# Editing a minibinder against the ferric uptake regulation protein

The starting design was a 91-residue minibinder aimed at the bacterial ferric uptake regulation protein.

Target sequence: MENKIFQNFLEKKGLKLTKERIAVLKEVFSFHDHFEPERLYLRIKNSDSKASRASVYRTLNLLVESGLVEKVTRTEKSNVYEHTFGHSHHDHMICDRCGSITEFYSEKLENLQKEICRSNGFDGKSHTLEIRGYCNKCKKIK

Starting binder: SLRELLRRQVEAALEVLLANGFSPREVAELGRQLFRELEEAIPRLRLEERRDERGRPYYIMRVTISASTEDRPVRLRFVNPFYKSEAALLQ

A model of the two together, with the target as the first chain:
Amino acid sequence: MENKIFQNFLEKKGLKLTKERIAVLKEVFSFHDHFEPERLYLRIKNSDSKASRASVYRTLNLLVESGLVEKVTRTEKSNVYEHTFGHSHHDHMICDRCGSITEFYSEKLENLQKEICRSNGFDGKSHTLEIRGYCNKCKKIK
Amino acid sequence: SLRELLRRQVEAALEVLLANGFSPREVAELGRQLFRELEEAIPRLRLEERRDERGRPYYIMRVTISASTEDRPVRLRFVNPFYKSEAALLQ
């Protein structure tokens, strides 16, 4: 399913679903939760794929553009990623100090989003609420 | 209406804050600030037009509002896509 979606996206951009890109897609969808790009690269490096770091990061960005992966900015220089397939949608609360991520689900928000997006088929374009601030631990640090 | 939609989203966000360790006093103060910020943001909203995979136009509304109480900042960012038929919510 996700292979065909990504292939169609790549074809529209004049790109091909290479063996390297298939390897990245496979590893991305093996993650259960959020992952850092460097951890993704290390797992691909260990899996007999010879994809370069640059190729892995480029493919990850293509997956974000395609809607198959969501990018979550933790800090200015720290991002995590999560694939969108097979997951219940969750919004994020992010601590600006430590970068901790708390996922939450609001049925009210989801129902509002469903009403807005009903006929468009854009799971990756569903409502996004991001809450940023200090978590309880970081609030206690002067 | 668009205003009503955005206000309901802010209310839901305040409920999330309560569930995540914010006190009722903090949430009340943050709520007053966030609703004020929202009212100031509404006349300045801009819709980003996009095309879906089938070439149909849709719009993305992005709203960012901020508040702070006792040096504990909160920033809410809403991203709401909708089709042209729901653009009447902007009126």

All structures and binding outcomes here were computed by a prediction model, not measured.

The binder's third strand ran alongside a target strand, with R75, R77 and V79 making backbone hydrogen bonds to target R132, E130 and T128. Between them, binder L76 and F78 met target I131 and L129. The binder's first helix covered target L109, L112 and I116, and its E15 formed a salt bridge with target K108.

Each variant was built on the best design so far, the working design, and replaced it only by outperforming it.

## V16I/P81I

V16I/P81I left predicted affinity about level. In the first helix, I16 kept valine's contacts with target F104 and I131. On the third strand, I81 gained backbone hydrogen bonds to target K125 and S126, and the pose shifted, without net benefit.

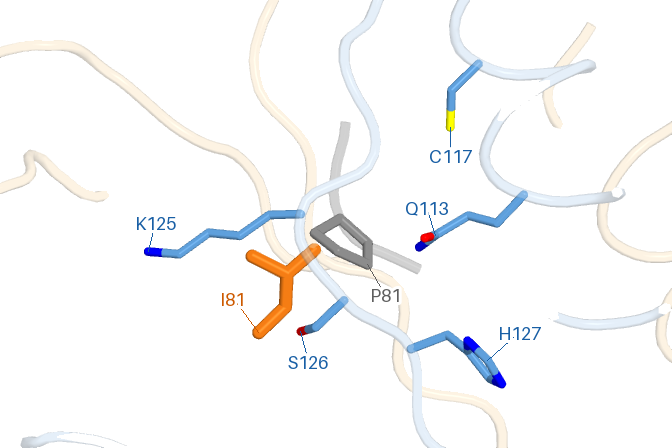
P81I near target K125 and S126, with the old side chain gray, the new one orange and target residues blue. In every panel, a dashed line is a polar contact in that particular model; the text counts only contacts that most of the models share.

## E15Q/L76R

E15Q/L76R underperformed badly in silico, and the binder could not be placed reliably. The changes removed the charge that paired with target K108 and put a charge where leucine had met hydrophobic target I131. Either could have hurt.

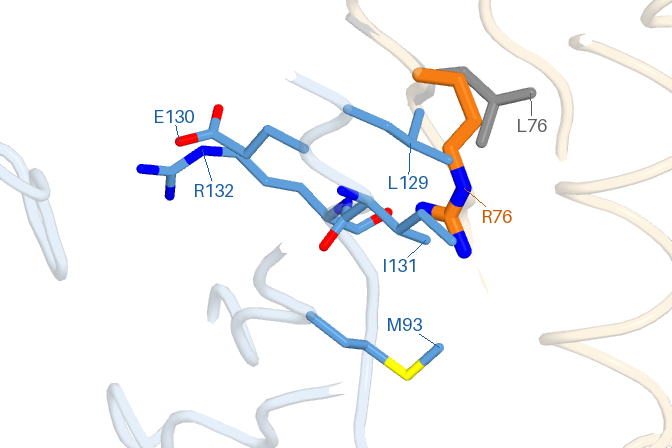
L76R laid onto the earlier pose, near target M93, L129 and I131.

## N20H/R77I

N20H/R77I was a better predicted binder and became the working design. Loop residue H20 touched target M93, as asparagine had. I77 kept its backbone bond to target E130 and added side-chain contact with it. Branched isoleucine suits strands, which may have helped.

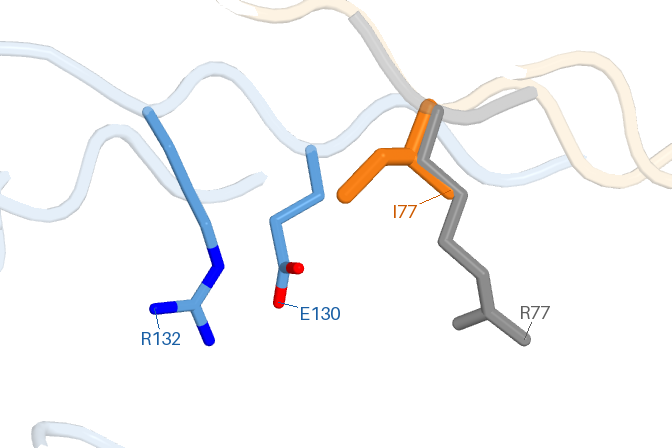
R77I beside target E130 and R132.

## L5Y/R75H/F78V

L5Y/R75H/F78V was predicted to be very damaging, leaving no trustworthy pose. Binder L5 had rested on target L112 and I116, R75 on target R132, and F78 on target L129. Tyrosine may have crowded the helix, or valine left a gap along the strand.

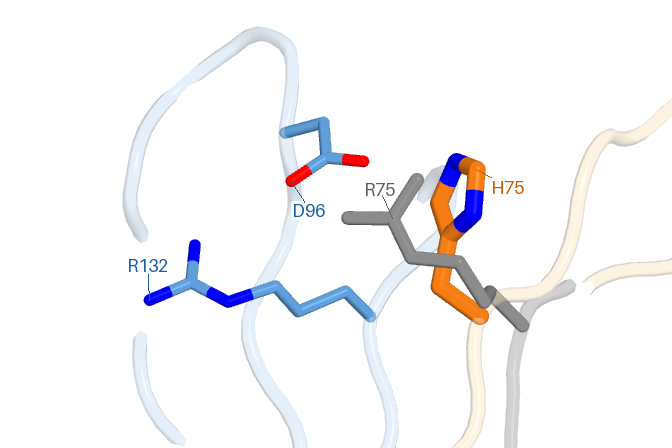
R75H with target D96 and R132.

## P81Q

Predicted affinity increased with P81Q, which was kept. Proline had touched target F122 and S126; glutamine made backbone bonds to target K125 and S126, while binder Y83 paired with target D123. Proline lacks a backbone NH, so replacing it plausibly extended the strand pairing. Isoleucine had brought no gain here, but it came with V16I and did not add the D123 bond.

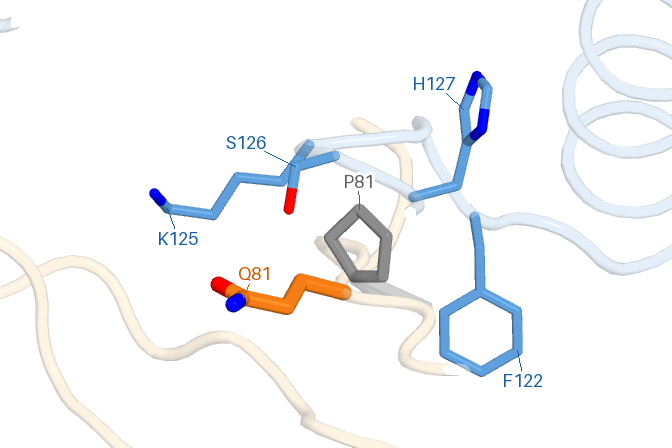
P81Q near target F122, K125 and S126.

## P73E/R75E/V79T

P73E/R75E/V79T was a far poorer predicted binder. The strand's backbone bonds survived, but E75 lost arginine's side-chain contact with target R132. Although E73 still touched target Y134, neighboring binder R72 let go of it. The new negative charges may have unsettled this end of the strand.

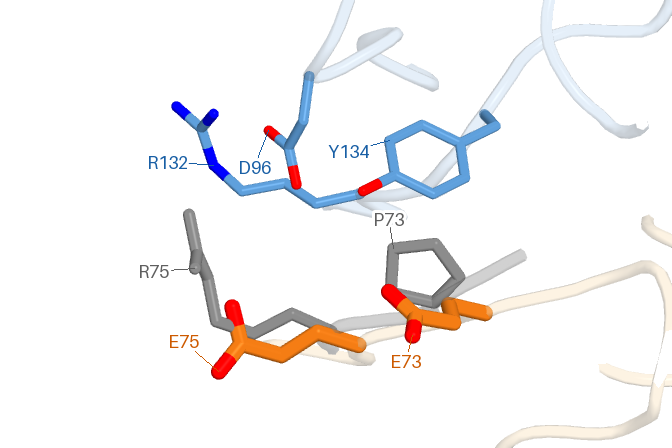
R75E and P73E with target D96, R132 and Y134.

## A12P/V79T/N80L

A12P/V79T/N80L outperformed the working design in silico, and all three changes were carried forward. Helix residue P12 kept alanine's contacts with target K108 and L109, and T79 kept the backbone bond to target T128. L80 traded asparagine's hydrogen bond to target Q113 for contact with target C117 and F122. That hydrophobic fit is the likeliest explanation, though it was not isolated.

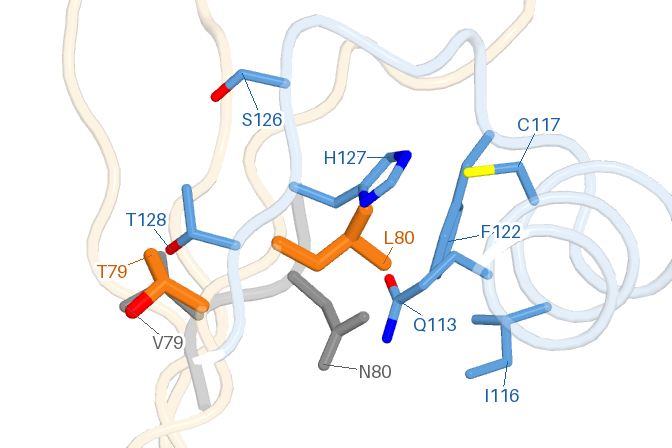
N80L and V79T near target C117, F122 and T128.

## E53L/L80A

Predicted affinity decreased with E53L/L80A. In a binder loop, L53 gave up a salt bridge to target K13 and met target F9 and K12. A80 only grazed the target, apparently too short to reach C117 and F122 there.

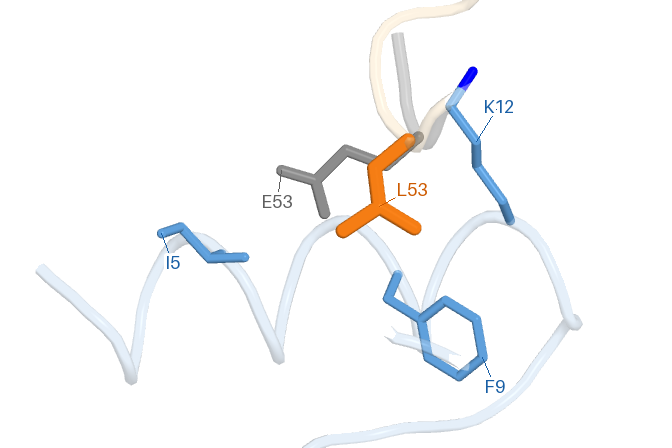
E53L near target I5, F9 and K12, with the old binder laid onto the new pose.

## E15D/R75Y/F82R

E15D/R75Y/F82R was expected to reduce affinity. The shorter D15 lost the salt bridge to target K108. On the strand, Y75 preserved the contacts with target R132, while R82 stayed against target F122 and bonded to target G121. Binder L80 also slipped off target C117, another possible cost.

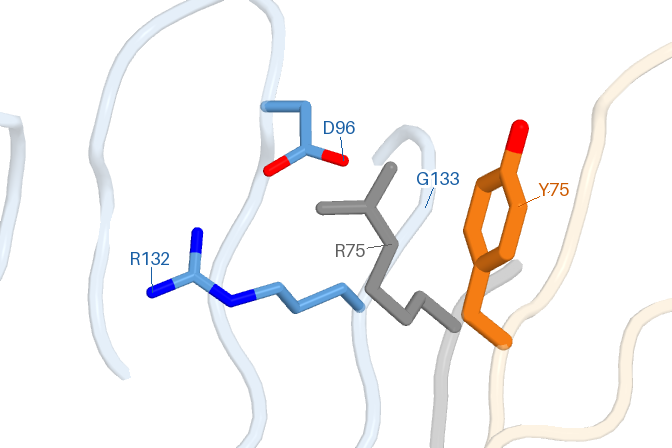
R75Y beside target D96, R132 and G133.

## H20N

The reversion H20N was predicted to be tolerated, with no gain. Both side chains touched target M93. This suggests that R77I supplied the earlier benefit of N20H/R77I, although H20 stayed in the working design.

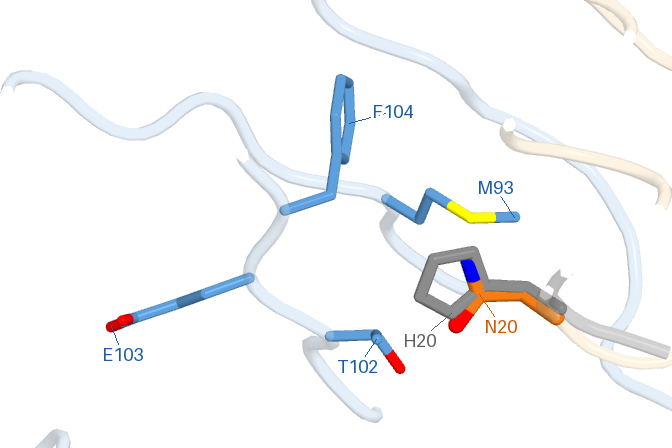
H20N near target M93 and F104.

## G21D/A88V

G21D/A88V performed about like the working design in silico. Loop residue D21 settled against target N136, which glycine had only brushed, and V88 in the third helix newly reached target G121. Binder R72 lost its hydrogen bond to target N136, perhaps offsetting these additions.

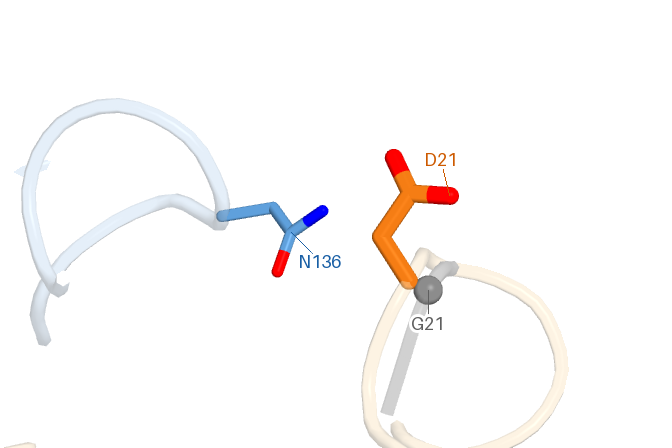
G21D beside target N136.

## R8I/R54H

Predicted affinity fell sharply with R8I/R54H. Helix residue R8 had touched target L112, whereas I8 also reached target L109, Q113 and I116. In the loop, H54 removed a positive charge near target K12. Both look favorable, and although neighboring helix contacts rearranged, the contacts do not readily explain the drop.

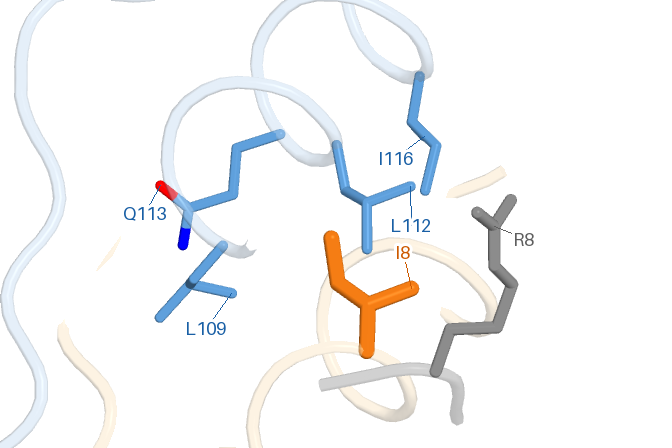
R8I among target L109, L112, Q113 and I116.

## L5I/E15L

L5I/E15L strongly underperformed in silico. Within the first helix, I5 held target I116 but lost target E115. L15 still touched target K108 but could not form a salt bridge, a plausible part of the penalty. Binder L80 again lost target C117.

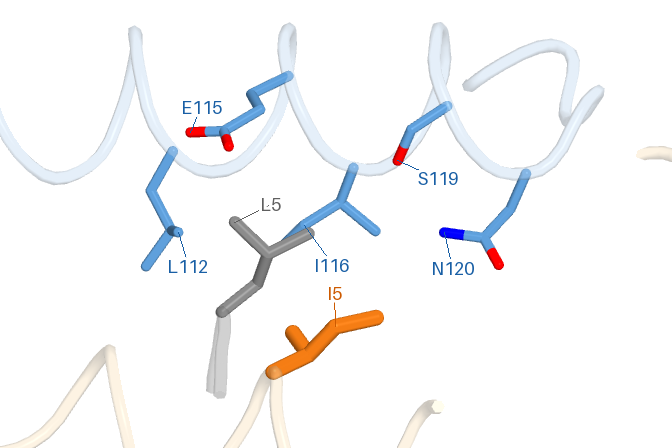
L5I near target L112, E115 and I116.

## T79E

T79E made little difference to predicted affinity. Glutamate kept threonine's backbone bond to target T128, suggesting that this strand position works mainly through its backbone.

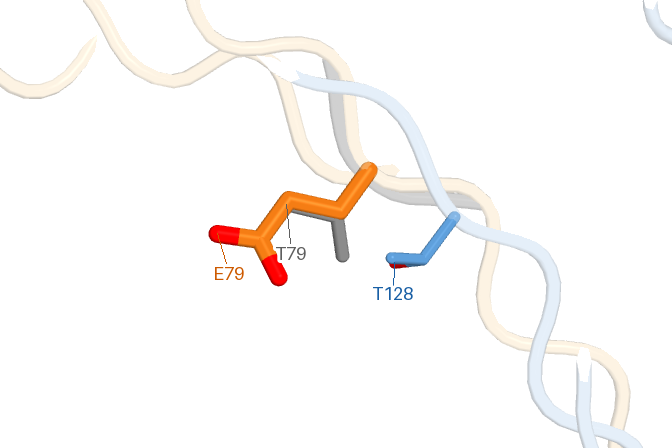
T79E opposite target T128.

## L5H/Q81D/F82W

L5H/Q81D/F82W was a much poorer predicted binder. H5 left target E115 and hydrogen-bonded to target Q113, D81 added a bond to target S126, and W82 remained on target F122. Meanwhile, binder L80 lost target C117. The new bonds may not have repaid that loss, or the cost of a polar histidine against target I116.

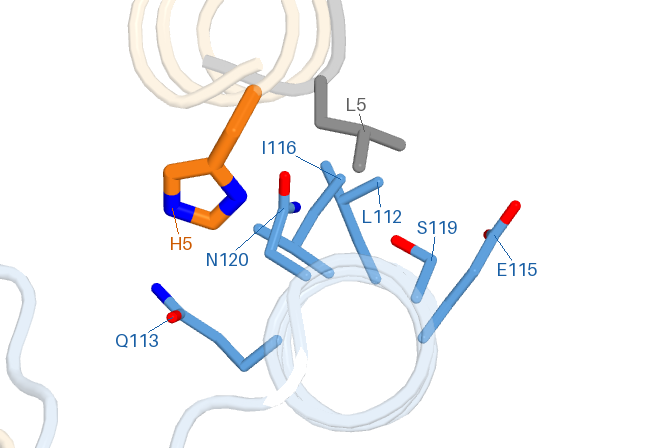
L5H near target Q113, E115 and I116.

## A88Y

A88Y was neutral in silico. Tyrosine reached target G121 from the third helix, where alanine had made no lasting contact. As with valine, touching this peripheral spot seemed to add little.

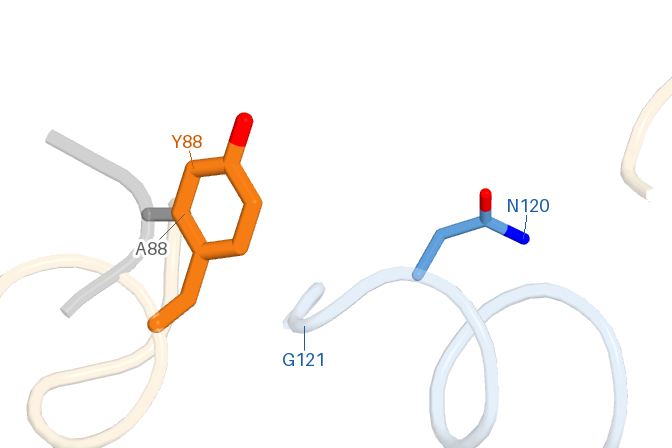
A88Y beside target N120 and G121.

## Q9E/R72Q/Q81W

Q9E/R72Q/Q81W was expected to reduce affinity greatly. In the helix, E9 lost the hydrogen bond to target Q113 and set a charge against target L109 and L112. On the strand, Q72 lost the bond to target N136, and W81 the backbone bond to target K125. Any of these could have contributed.

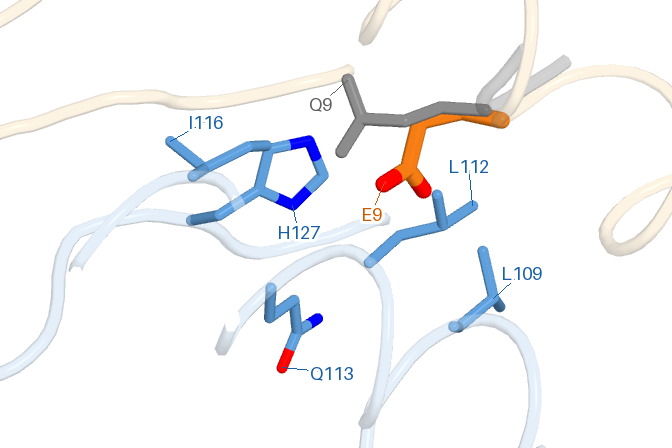
Q9E among target L109, L112 and Q113.

## P12K/P73I/L76F

With P12K/P73I/L76F, predicted affinity dropped steeply and no dependable pose emerged. Binder P12 had sat against target K108 and L109, P73 against target Y134, and L76 against target I131. Repulsion between lysines or crowding by phenylalanine are possible causes.

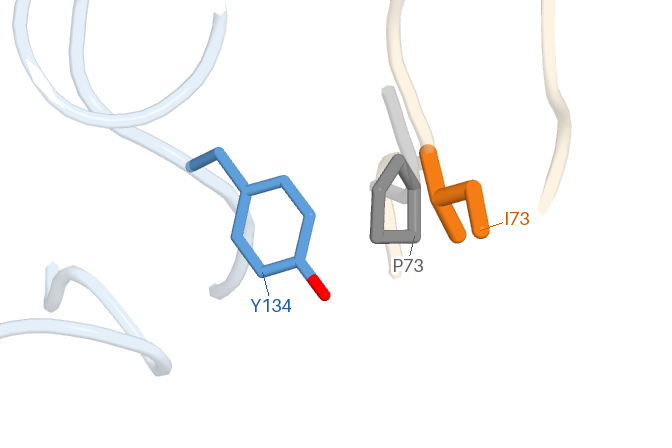
P73I laid onto the earlier pose, beside target Y134.

## V74K/L76E/F82R

V74K/L76E/F82R was predicted to be severely damaging, and the binder's placement was uncertain. Binder V74 had only skimmed the target, but L76 and F82 had covered target I131 and F122. Charges probably suited those hydrophobic surfaces poorly.

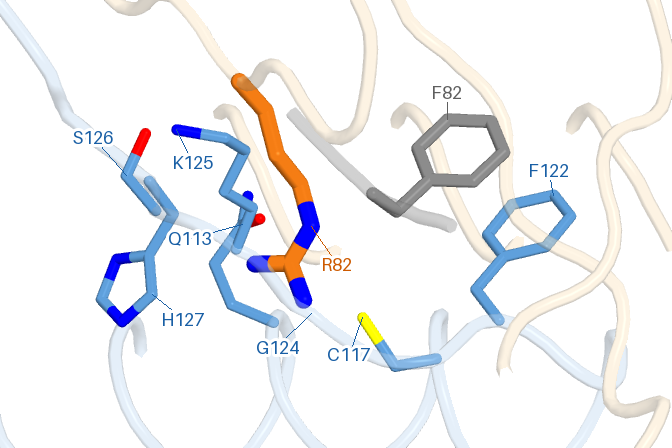
F82R laid onto the earlier pose, near target C117, F122 and K125.

## The final design: A12P/N20H/R77I/V79T/N80L/P81Q

The best design overall was a far better predicted binder than the start, with a confidently modelled interface.

Final sequence: SLRELLRRQVEPALEVLLAHGFSPREVAELGRQLFRELEEAIPRLRLEERRDERGRPYYIMRVTISASTEDRPVRLIFTLQFYKSEAALLQ

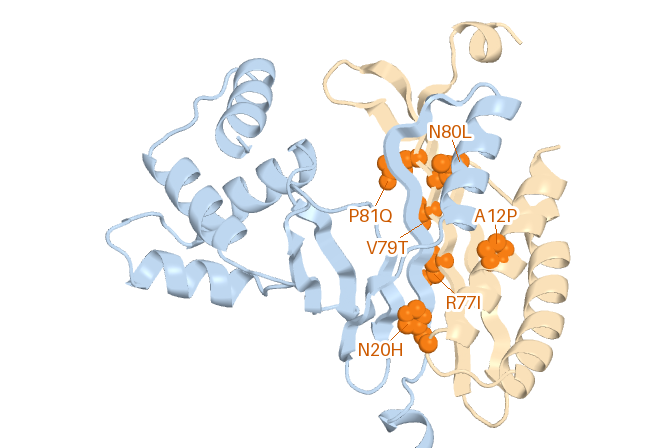
The final complex, with the target pale blue, the binder pale orange and side chains that differ from the start as orange spheres.

## What this target wants from a binder

The predictions favor a long binder strand paired with the target's backbone from D123 to R132. Along it, they favor hydrophobic L76, F78, L80 and F82 against target I131, L129, C117 and F122, with isoleucine at binder position 77 and glutamine rather than proline at 81. Binder R72 adds hydrogen bonds at one end.

On the binder's first helix, they favor leucine at 5 against target I116, glutamine at 9 bonding to target Q113, and glutamate at 15 reaching target K108. Binder positions 20, 21, 79 and 88 appear more forgiving.

The things to avoid are charge or extra bulk at binder position 76, smaller side chains at 78 or 80, and loss of the salt bridge at 15. These warnings are inferences, since each comes from variants with several changes.